# Antibody Fv substitutions against an Amycolatopsis ANTAR domain-containing protein

Target (residues unprefixed): MSETTLSPAASSGSPDPTDDVVAMRDRLRFYRSRAEQLQYALDHRLPIEQAKGILAERYQIDIDAAFELLRSFCRNNNMKIHDVARTLVVQPSEGDRRISC

Starting Fv (heavy chain H: and light chain L:, each numbered sequentially): VH: EVQLVESGGNLVQPGGSLRLSCEVSGFTVSDYAISWVRQAPGQGLEWLSIIYKRGSTDYAESVKDRFTISRPDSKNTLYLQMNSLRAEDTGTYFCARESEDYYGILDVWGQGTTVTVSS VL: DIQMTQSPSSLSASVGDRVTITCQASQDISNDLNWYQQKPGKAPKLLIYGAKFLQTGVSSKFSGSGSGTHFTLTISSLQPEDIATYYCQQDDAGGTSFGGGTKVEIK

Structure prediction before any mutation:
Amino acid sequence: MSETTLSPAASSGSPDPTDDVVAMRDRLRFYRSRAEQLQYALDHRLPIEQAKGILAERYQIDIDAAFELLRSFCRNNNMKIHDVARTLVVQPSEGDRRISC
Amino acid sequence: EVQLVESGGNLVQPGGSLRLSCEVSGFTVSDYAISWVRQAPGQGLEWLSIIYKRGSTDYAESVKDRFTISRPDSKNTLYLQMNSLRAEDTGTYFCARESEDYYGILDVWGQGTTVTVSS
Amino acid sequence: DIQMTQSPSSLSASVGDRVTITCQASQDISNDLNWYQQKPGKAPKLLIYGAKFLQTGVSSKFSGSGSGTHFTLTISSLQPEDIATYYCQQDDAGGTSFGGGTKVEIK
Repeated sequence: MSETTLSPAASSGSPDPTDDVVAMRDRLRFYRSRAEQLQYALDHRLPIEQAKGILAERYQIDIDAAFELLRSFCRNNNMKIHDVARTLVVQPSEGDRRISC
Repeated sequence: EVQLVESGGNLVQPGGSLRLSCEVSGFTVSDYAISWVRQAPGQGLEWLSIIYKRGSTDYAESVKDRFTISRPDSKNTLYLQMNSLRAEDTGTYFCARESEDYYGILDVWGQGTTVTVSS
Repeated sequence: DIQMTQSPSSLSASVGDRVTITCQASQDISNDLNWYQQKPGKAPKLLIYGAKFLQTGVSSKFSGSGSGTHFTLTISSLQPEDIATYYCQQDDAGGTSFGGGTKVEIK
């Protein structure tokens, strides 16, 4: 059975309890992987979204402009965007002084 | 359907100038960040520049003082002005659209336009 | 700048073979690693984003794994339509960097 498939076994003609357990394990593996995908997206986006909001409010600019500022700063200073974003969230005044417009 | 179409590639002498165009359809050019990426013959991909939704720009160090990306209002087109061209600028130039949901991911590419810099 | 090192630079395999391509980053890029396929004479096409997530419309024969500095792209069963050069890309620290590419051919 393919790990990317969350269907019961292709044939349901066998009442074997082991087949039911295998089918359930495949379904659980799919939902675990899906949950991991969603958790990754949340963890990766949340600090950046929070930093965008801090910058937008601080400098009275819209969210897109705040993101451009953040990205340009990281690009021009060879800095990881998540590290800069987390610094802004935890220590807004410290991270703010590191951002050059 | 979303499309990007590059044009303006040509043969040019060293020291010359050339302007590439990227005409987009199926979306508004200012709603996405768009990058230029080039590929020398038989070589890999090299990111060159980006224009963001609000119009600010960044450049790779190798082209920073020679290339200018622009996006005139009222056109669904962006441009790459290339000045002081060198032999190492020879290659295929792609414009590529950044994903709406994830920064840095280039989800739609044009077919490219070829620039040759030689005497 | 972050350097992306792909290996091997080229490979030949038989139809049906499992193919694995690696990409190493010079510093931690978390999961900000994308994979592109470029068939001969064509533009690159996005396959994988965020190290392991399939782009819409991409075959599940492609899979990605890894985080931090070491990443892999796997083709579960190589077919003639998979002849291409494959590129990794980071877009976190140091701007956008591509790996040197891995050219995949069939014996």

Every structure here, and every gain, loss or tie, was computed rather than measured.

## Trial 1: L:p.Gly94Pro

L:Gly94, in CDR-L3, only brushed target Cys74, Arg75, Asn78 and Met79. With proline, the design scored above the start and became the current lead. The ring packed against those same residues, probably filling space and stiffening the loop.

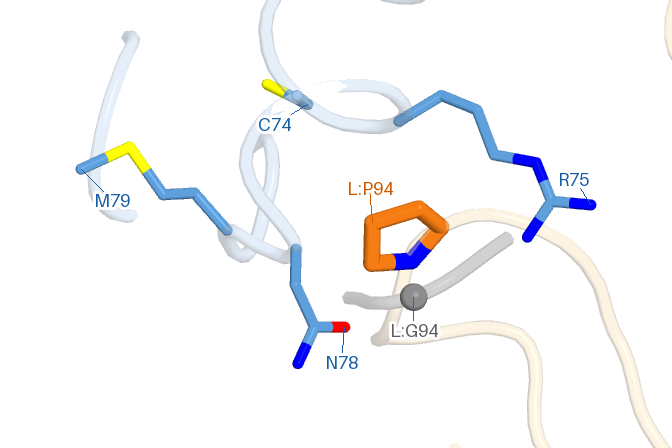
L:p.Gly94Pro near Cys74, Arg75, Asn78 and Met79, with the old residue gray, the new one orange and the target blue. Only one of the repeated predictions is pictured each time, with dashes for its possible hydrogen bonds; some don't hold up in repeat predictions, and the text doesn't count them.

## Trial 2: H:p.Ser56Thr/H:p.Tyr59Phe/L:p.Asp32Gly

In CDR-H2, H:Ser56 hydrogen-bonded to Glu68 and H:Tyr59 made a backbone bond to Arg75. L:Asp32, in CDR-L1, bonded to His44. The variant ranked worse than the current lead. Phenylalanine kept the Arg75 bond, but threonine lost the backbone bond to Glu68 and glycine let go of His44. Either loss may have mattered.

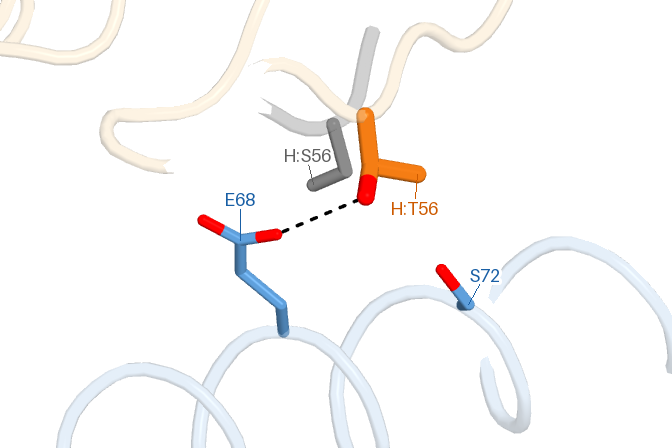
H:p.Ser56Thr beside Glu68 and Ser72.

## Trial 3: H:p.Asp101Glu/H:p.Tyr103Glu

In CDR-H3, H:Asp101 formed a salt bridge with Arg45, while H:Tyr103 packed against Ile48 and Phe67 and hydrogen-bonded to Glu49 and Lys52. Predicted binding was weaker. H:Glu101 hardly reached Arg45, and H:Glu103 lay against Phe67 and Arg71 without contacting Ile48. A carboxylate probably suited this hydrophobic patch poorly.

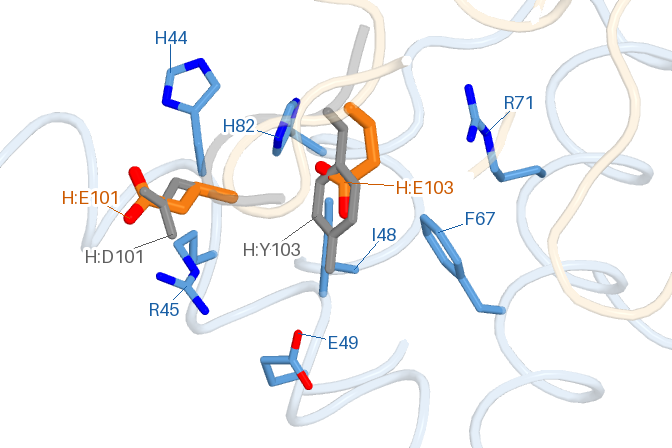
H:p.Asp101Glu/H:p.Tyr103Glu among target residues including Arg45, Ile48, Phe67 and Arg71.

## Trial 4: H:p.Gly55Asn/L:p.Phe53Ile/L:p.Gly95Ser

H:Gly55 grazed Glu68 and L:Gly95 grazed Arg75, while L:Phe53, in CDR-L2, rested on Glu36, Gln37 and Tyr40. The combination scored far below the current lead. No reliable complex emerged, so contacts could not explain it. Glycine allows backbone angles that other residues resist, so either loop may have been strained.

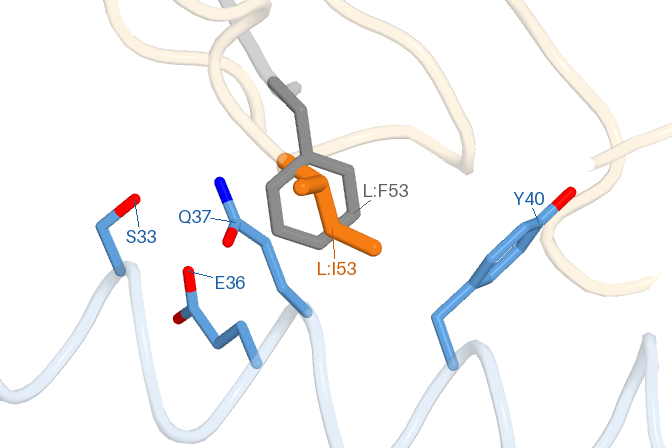
L:p.Phe53Ile with Ser33, Glu36, Gln37 and Tyr40.

## Trial 5: H:p.Tyr52Lys/L:p.Asp32Tyr/L:p.Gly95Gln

H:Tyr52, in CDR-H2, packed against Glu68 and Arg71 and hydrogen-bonded to the latter. L:Asp32 bonded to His44, and L:Gly95 skimmed Arg75. These substitutions were predicted to be strongly deleterious, and the binding mode was uncertain. Charge repulsion near Arg71 or crowding by the larger light-chain residues could have contributed.

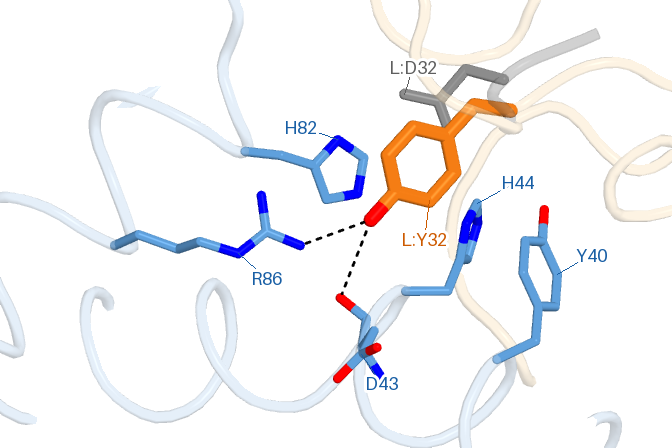
L:p.Asp32Tyr near Tyr40, Asp43, His44, His82 and Arg86.

## Trial 6: H:p.Tyr59Leu

H:Tyr59 reached Arg75 through a backbone hydrogen bond. Leucine ranked worse. That bond disappeared, as did the H:Ser56 backbone bond to Glu68 and the H:Tyr103 bonds to Glu49 and Lys52. This suggested an indirect shift in how the loops sat.

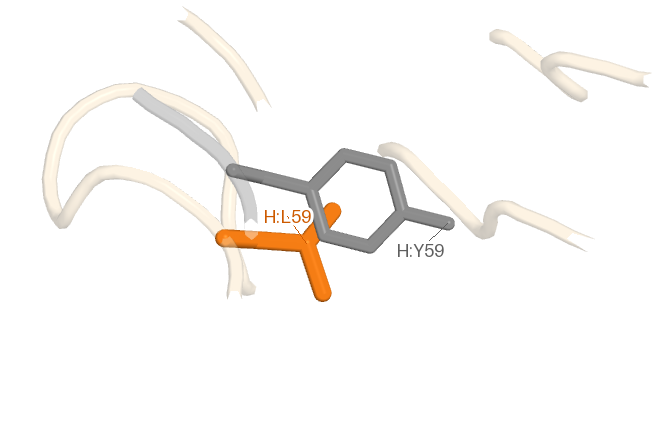
H:p.Tyr59Leu, with no target residue near enough to draw.

## Trial 7: H:p.Tyr59Phe/L:p.Phe53Thr

H:Tyr59 supplied the backbone bond to Arg75, and L:Phe53 covered Glu36, Gln37 and Tyr40. Predicted binding was far weaker, with no dependable placement of the Fv. Phenylalanine had preserved the Arg75 bond in trial 2, so the small, polar threonine was the likelier, though unproven, cause.

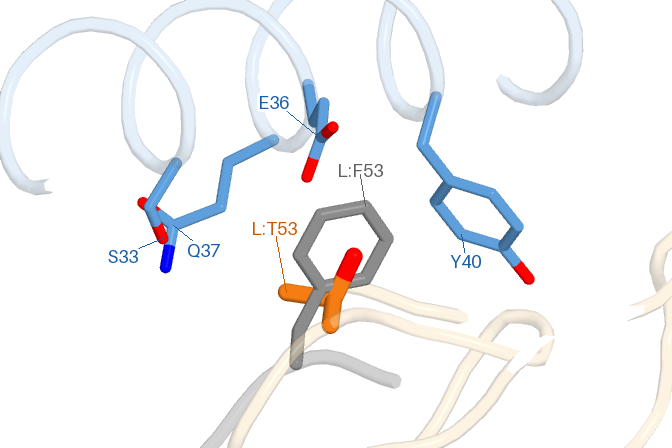
L:p.Phe53Thr facing Ser33, Glu36, Gln37 and Tyr40.

## Trial 8: H:p.Tyr103Phe/L:p.Asp92Ala

H:Tyr103 combined packing on Ile48 and Phe67 with bonds to Glu49 and Lys52. L:Asp92, in CDR-L3, lay against Lys80 and formed a salt bridge with it. The pair was predicted to be beneficial and became the current lead.

Without the hydroxyl, H:Phe103 nestled among Ile48, Phe67, Arg71, Ile81 and His82. L:Ala92 still touched Lys80 and made a backbone-to-backbone bond with Ile81. Closer fit apparently outweighed the lost polar contacts, though neither substitution was tested alone.

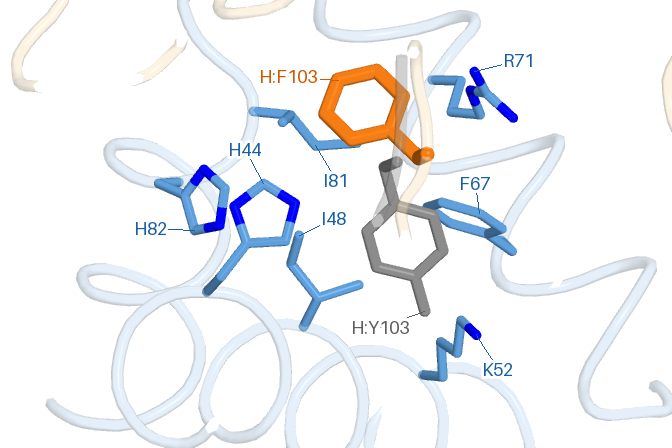
H:p.Tyr103Phe amid target residues including Ile48, Phe67, Arg71, Ile81 and His82.

## Trial 9: H:p.Tyr52Ile/H:p.Phe103Met/L:p.Asp28Tyr

H:Tyr52 lay against Glu68 and Arg71, H:Phe103 occupied the patch around Ile48 and Phe67, and L:Asp28, in CDR-L1, made a backbone bond to Lys80. This design ranked far worse. Isoleucine kept the same partners, but methionine lost Ile48 and His82, and L:Tyr28 scarcely met Lys80. A flexible chain may have filled the patch less well than a flat ring.

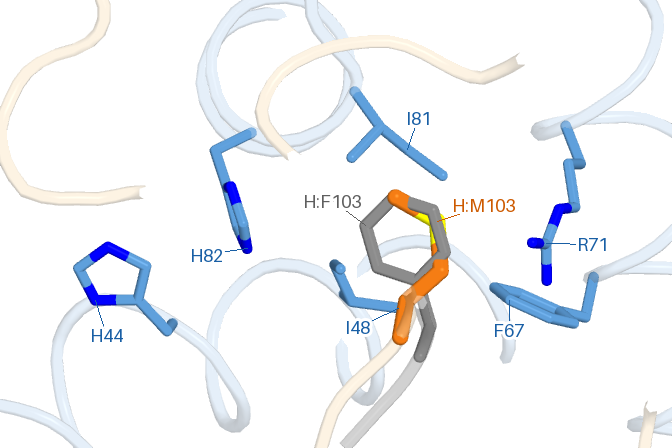
H:p.Phe103Met with His44, Ile48, Phe67, Arg71, Ile81 and His82.

## Trial 10: H:p.Arg54Asn/L:p.Ala92Asp

H:Arg54, in CDR-H2, formed a salt bridge with Asp62 and stretched across Asp64, Ala65 and Glu68. L:Ala92 contacted Lys80 and Ile81. The variant scored far below the current lead and yielded no trustworthy complex. Earlier leads had tolerated L:Asp92, which cast more suspicion on removing a positive charge from this acidic surface.

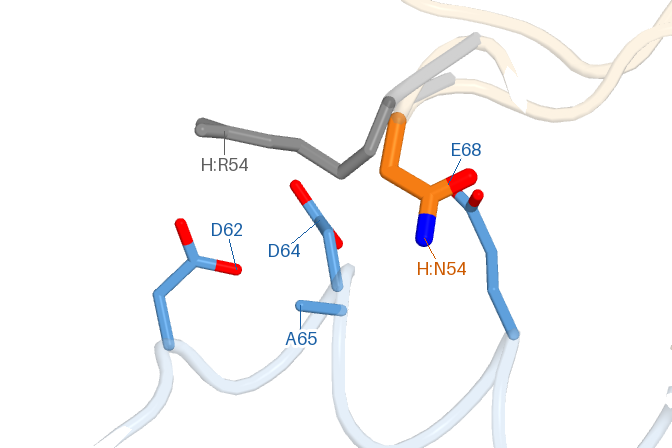
H:p.Arg54Asn laid onto the earlier design's pose, beside Asp62, Asp64, Ala65 and Glu68.

## Trial 11: H:p.Ser56Ala/L:p.Gly50Thr

H:Ser56 held Glu68 through both backbone and side chain, while L:Gly50, in CDR-L2, barely reached Tyr40. Predicted binding was much weaker. Alanine kept the backbone bond but lacked the hydroxyl. Threonine packed against Tyr40, yet L:Tyr49 lost that contact and L:Lys52 lost its salt bridge with Glu36. Both the missing hydroxyl and the rearrangement were plausible causes.

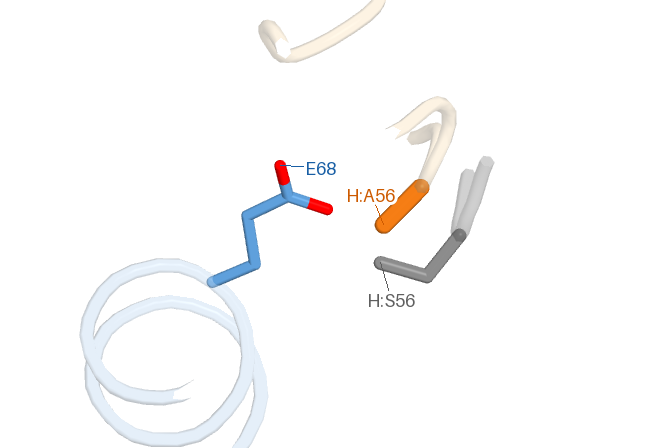
H:p.Ser56Ala next to Glu68.

## Trial 12: H:p.Tyr59Asp

The contact at H:Tyr59 was still its backbone bond to Arg75. Aspartate was predicted to be about neutral, and the current lead stayed. The bond survived, suggesting that backbone placement mattered more than the ring. The contacts did not reveal why leucine had disturbed it.

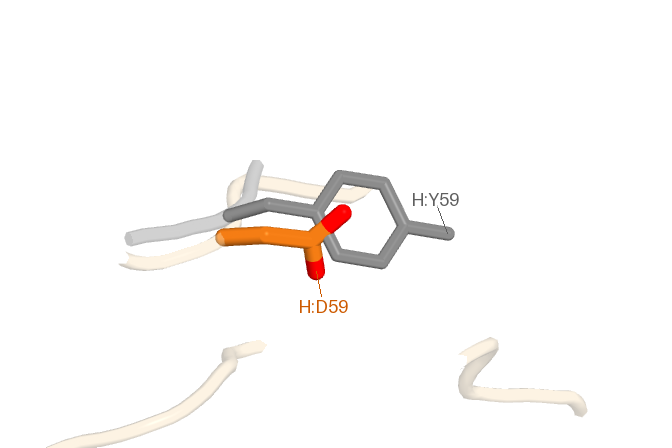
H:p.Tyr59Asp, with no target residue within drawing distance.

## Trial 13: H:p.Asp101Glu/L:p.Pro94Gly

H:Asp101 paired with Arg45, and L:Pro94 packed against Arg71, Cys74 and Arg75. The design ranked worse. Glycine only brushed Arg75, consistent with undoing the gain of trial 1. Glutamate again lost the salt bridge, perhaps because its extra length misplaced the charge.

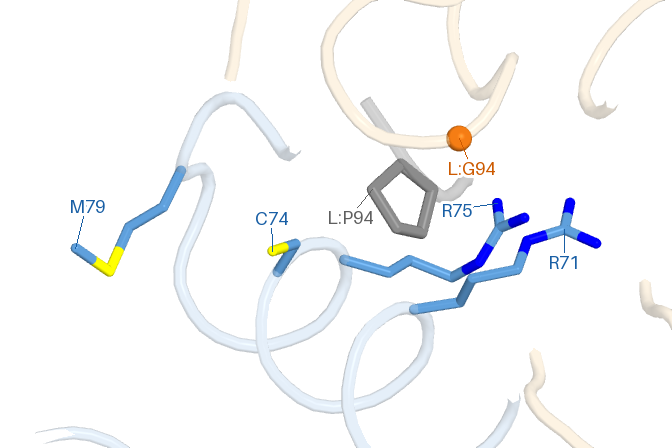
L:p.Pro94Gly near Arg71, Cys74, Arg75 and Met79.

## Trial 14: L:p.Gly50Thr/L:p.Phe53Leu/L:p.Ala93Tyr

L:Gly50 skimmed Tyr40, L:Phe53 rested on Glu36, Gln37 and Tyr40, and L:Ala93, in CDR-L3, lightly touched Met79 and Lys80. Together the substitutions scored above the current lead and were carried forward.

L:Thr50 packed against Tyr40 and His44, with a backbone bond to Tyr40, while L:Leu53 settled onto Gln37, Tyr40 and Ala41. L:Tyr93 spread across Asn78, Met79 and Lys80, and Lys80 gained a salt bridge from L:Asp28 and a hydrogen bond from L:Ser30. Fuller coverage probably helped, but credit could not be divided. The Tyr40 and Glu36 contacts lost in trial 11 went here too, pointing more toward H:p.Ser56Ala as that trial's problem.

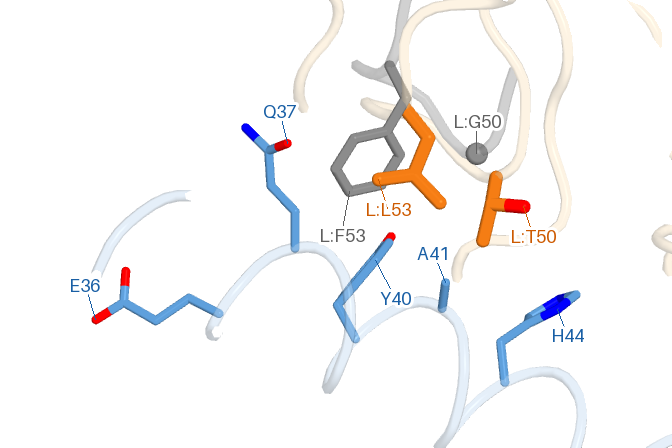
L:p.Gly50Thr/L:p.Phe53Leu against Glu36, Gln37, Tyr40, Ala41 and His44.

## Trial 15: H:p.Asp101Leu/L:p.Tyr93Gly

H:Asp101 packed against Arg45 and formed a salt bridge with it, while L:Tyr93 covered Asn78, Met79 and Lys80. The pair was predicted to be strongly deleterious. Leucine offered Arg45 only a backbone bond, glycine made no lasting contact, and L:Asp28 and L:Ser30 released Lys80. Both lost charge pairing and lost packing likely contributed.

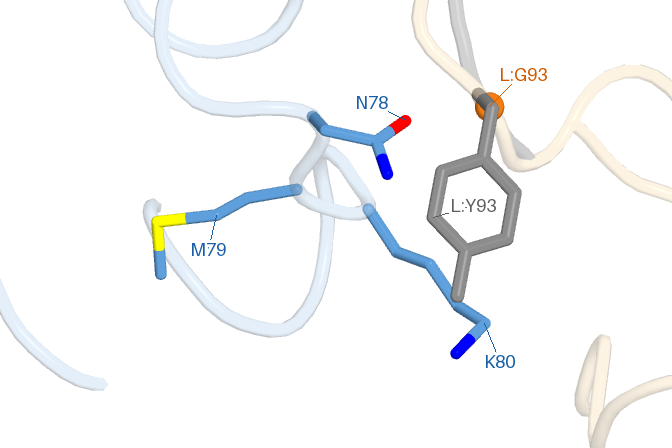
L:p.Tyr93Gly beside Asn78, Met79 and Lys80.

## The final design and what the target wants

The trial 14 design was the overall best, ranking far better than the start with a confidently modelled interface. It carried H:p.Tyr103Phe/L:p.Gly50Thr/L:p.Phe53Leu/L:p.Asp92Ala/L:p.Ala93Tyr/L:p.Gly94Pro.

Final sequence: VH: EVQLVESGGNLVQPGGSLRLSCEVSGFTVSDYAISWVRQAPGQGLEWLSIIYKRGSTDYAESVKDRFTISRPDSKNTLYLQMNSLRAEDTGTYFCARESEDYFGILDVWGQGTTVTVSS VL: DIQMTQSPSSLSASVGDRVTITCQASQDISNDLNWYQQKPGKAPKLLIYTAKLLQTGVSSKFSGSGSGTHFTLTISSLQPEDIATYYCQQDAYPGTSFGGGTKVEIK

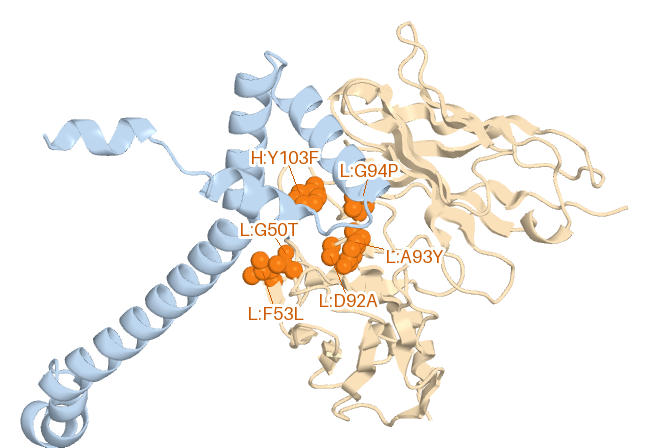
The final complex, with the target pale blue, the binder pale orange and side chains differing from the start as orange spheres.

The predictions favored close packing: phenylalanine at H:103 against Ile48, Phe67 and Ile81, proline at L:94 against Cys74 and Arg75, and tyrosine at L:93 over Asn78 to Lys80. Alanine at L:92 fitted beside Lys80, and threonine at L:50 with leucine at L:53 suited the helix around Tyr40. Of these gains, only the proline's was isolated.

They also favored keeping the polar anchors: H:Arg54 at Asp62, the H:Ser56 hydroxyl at Glu68, the short H:Asp101 at Arg45, L:Asp28 at Lys80 and L:Asp32 at His44, along with H:Tyr52 against Glu68 and Arg71.

The clearest things to avoid were leucine at H:59 and glycine at L:94. On evidence from combined substitutions only, the predictions also argued against glutamate or methionine at H:103, beta-branched residues at L:53, and replacing H:Gly55 or L:Gly95.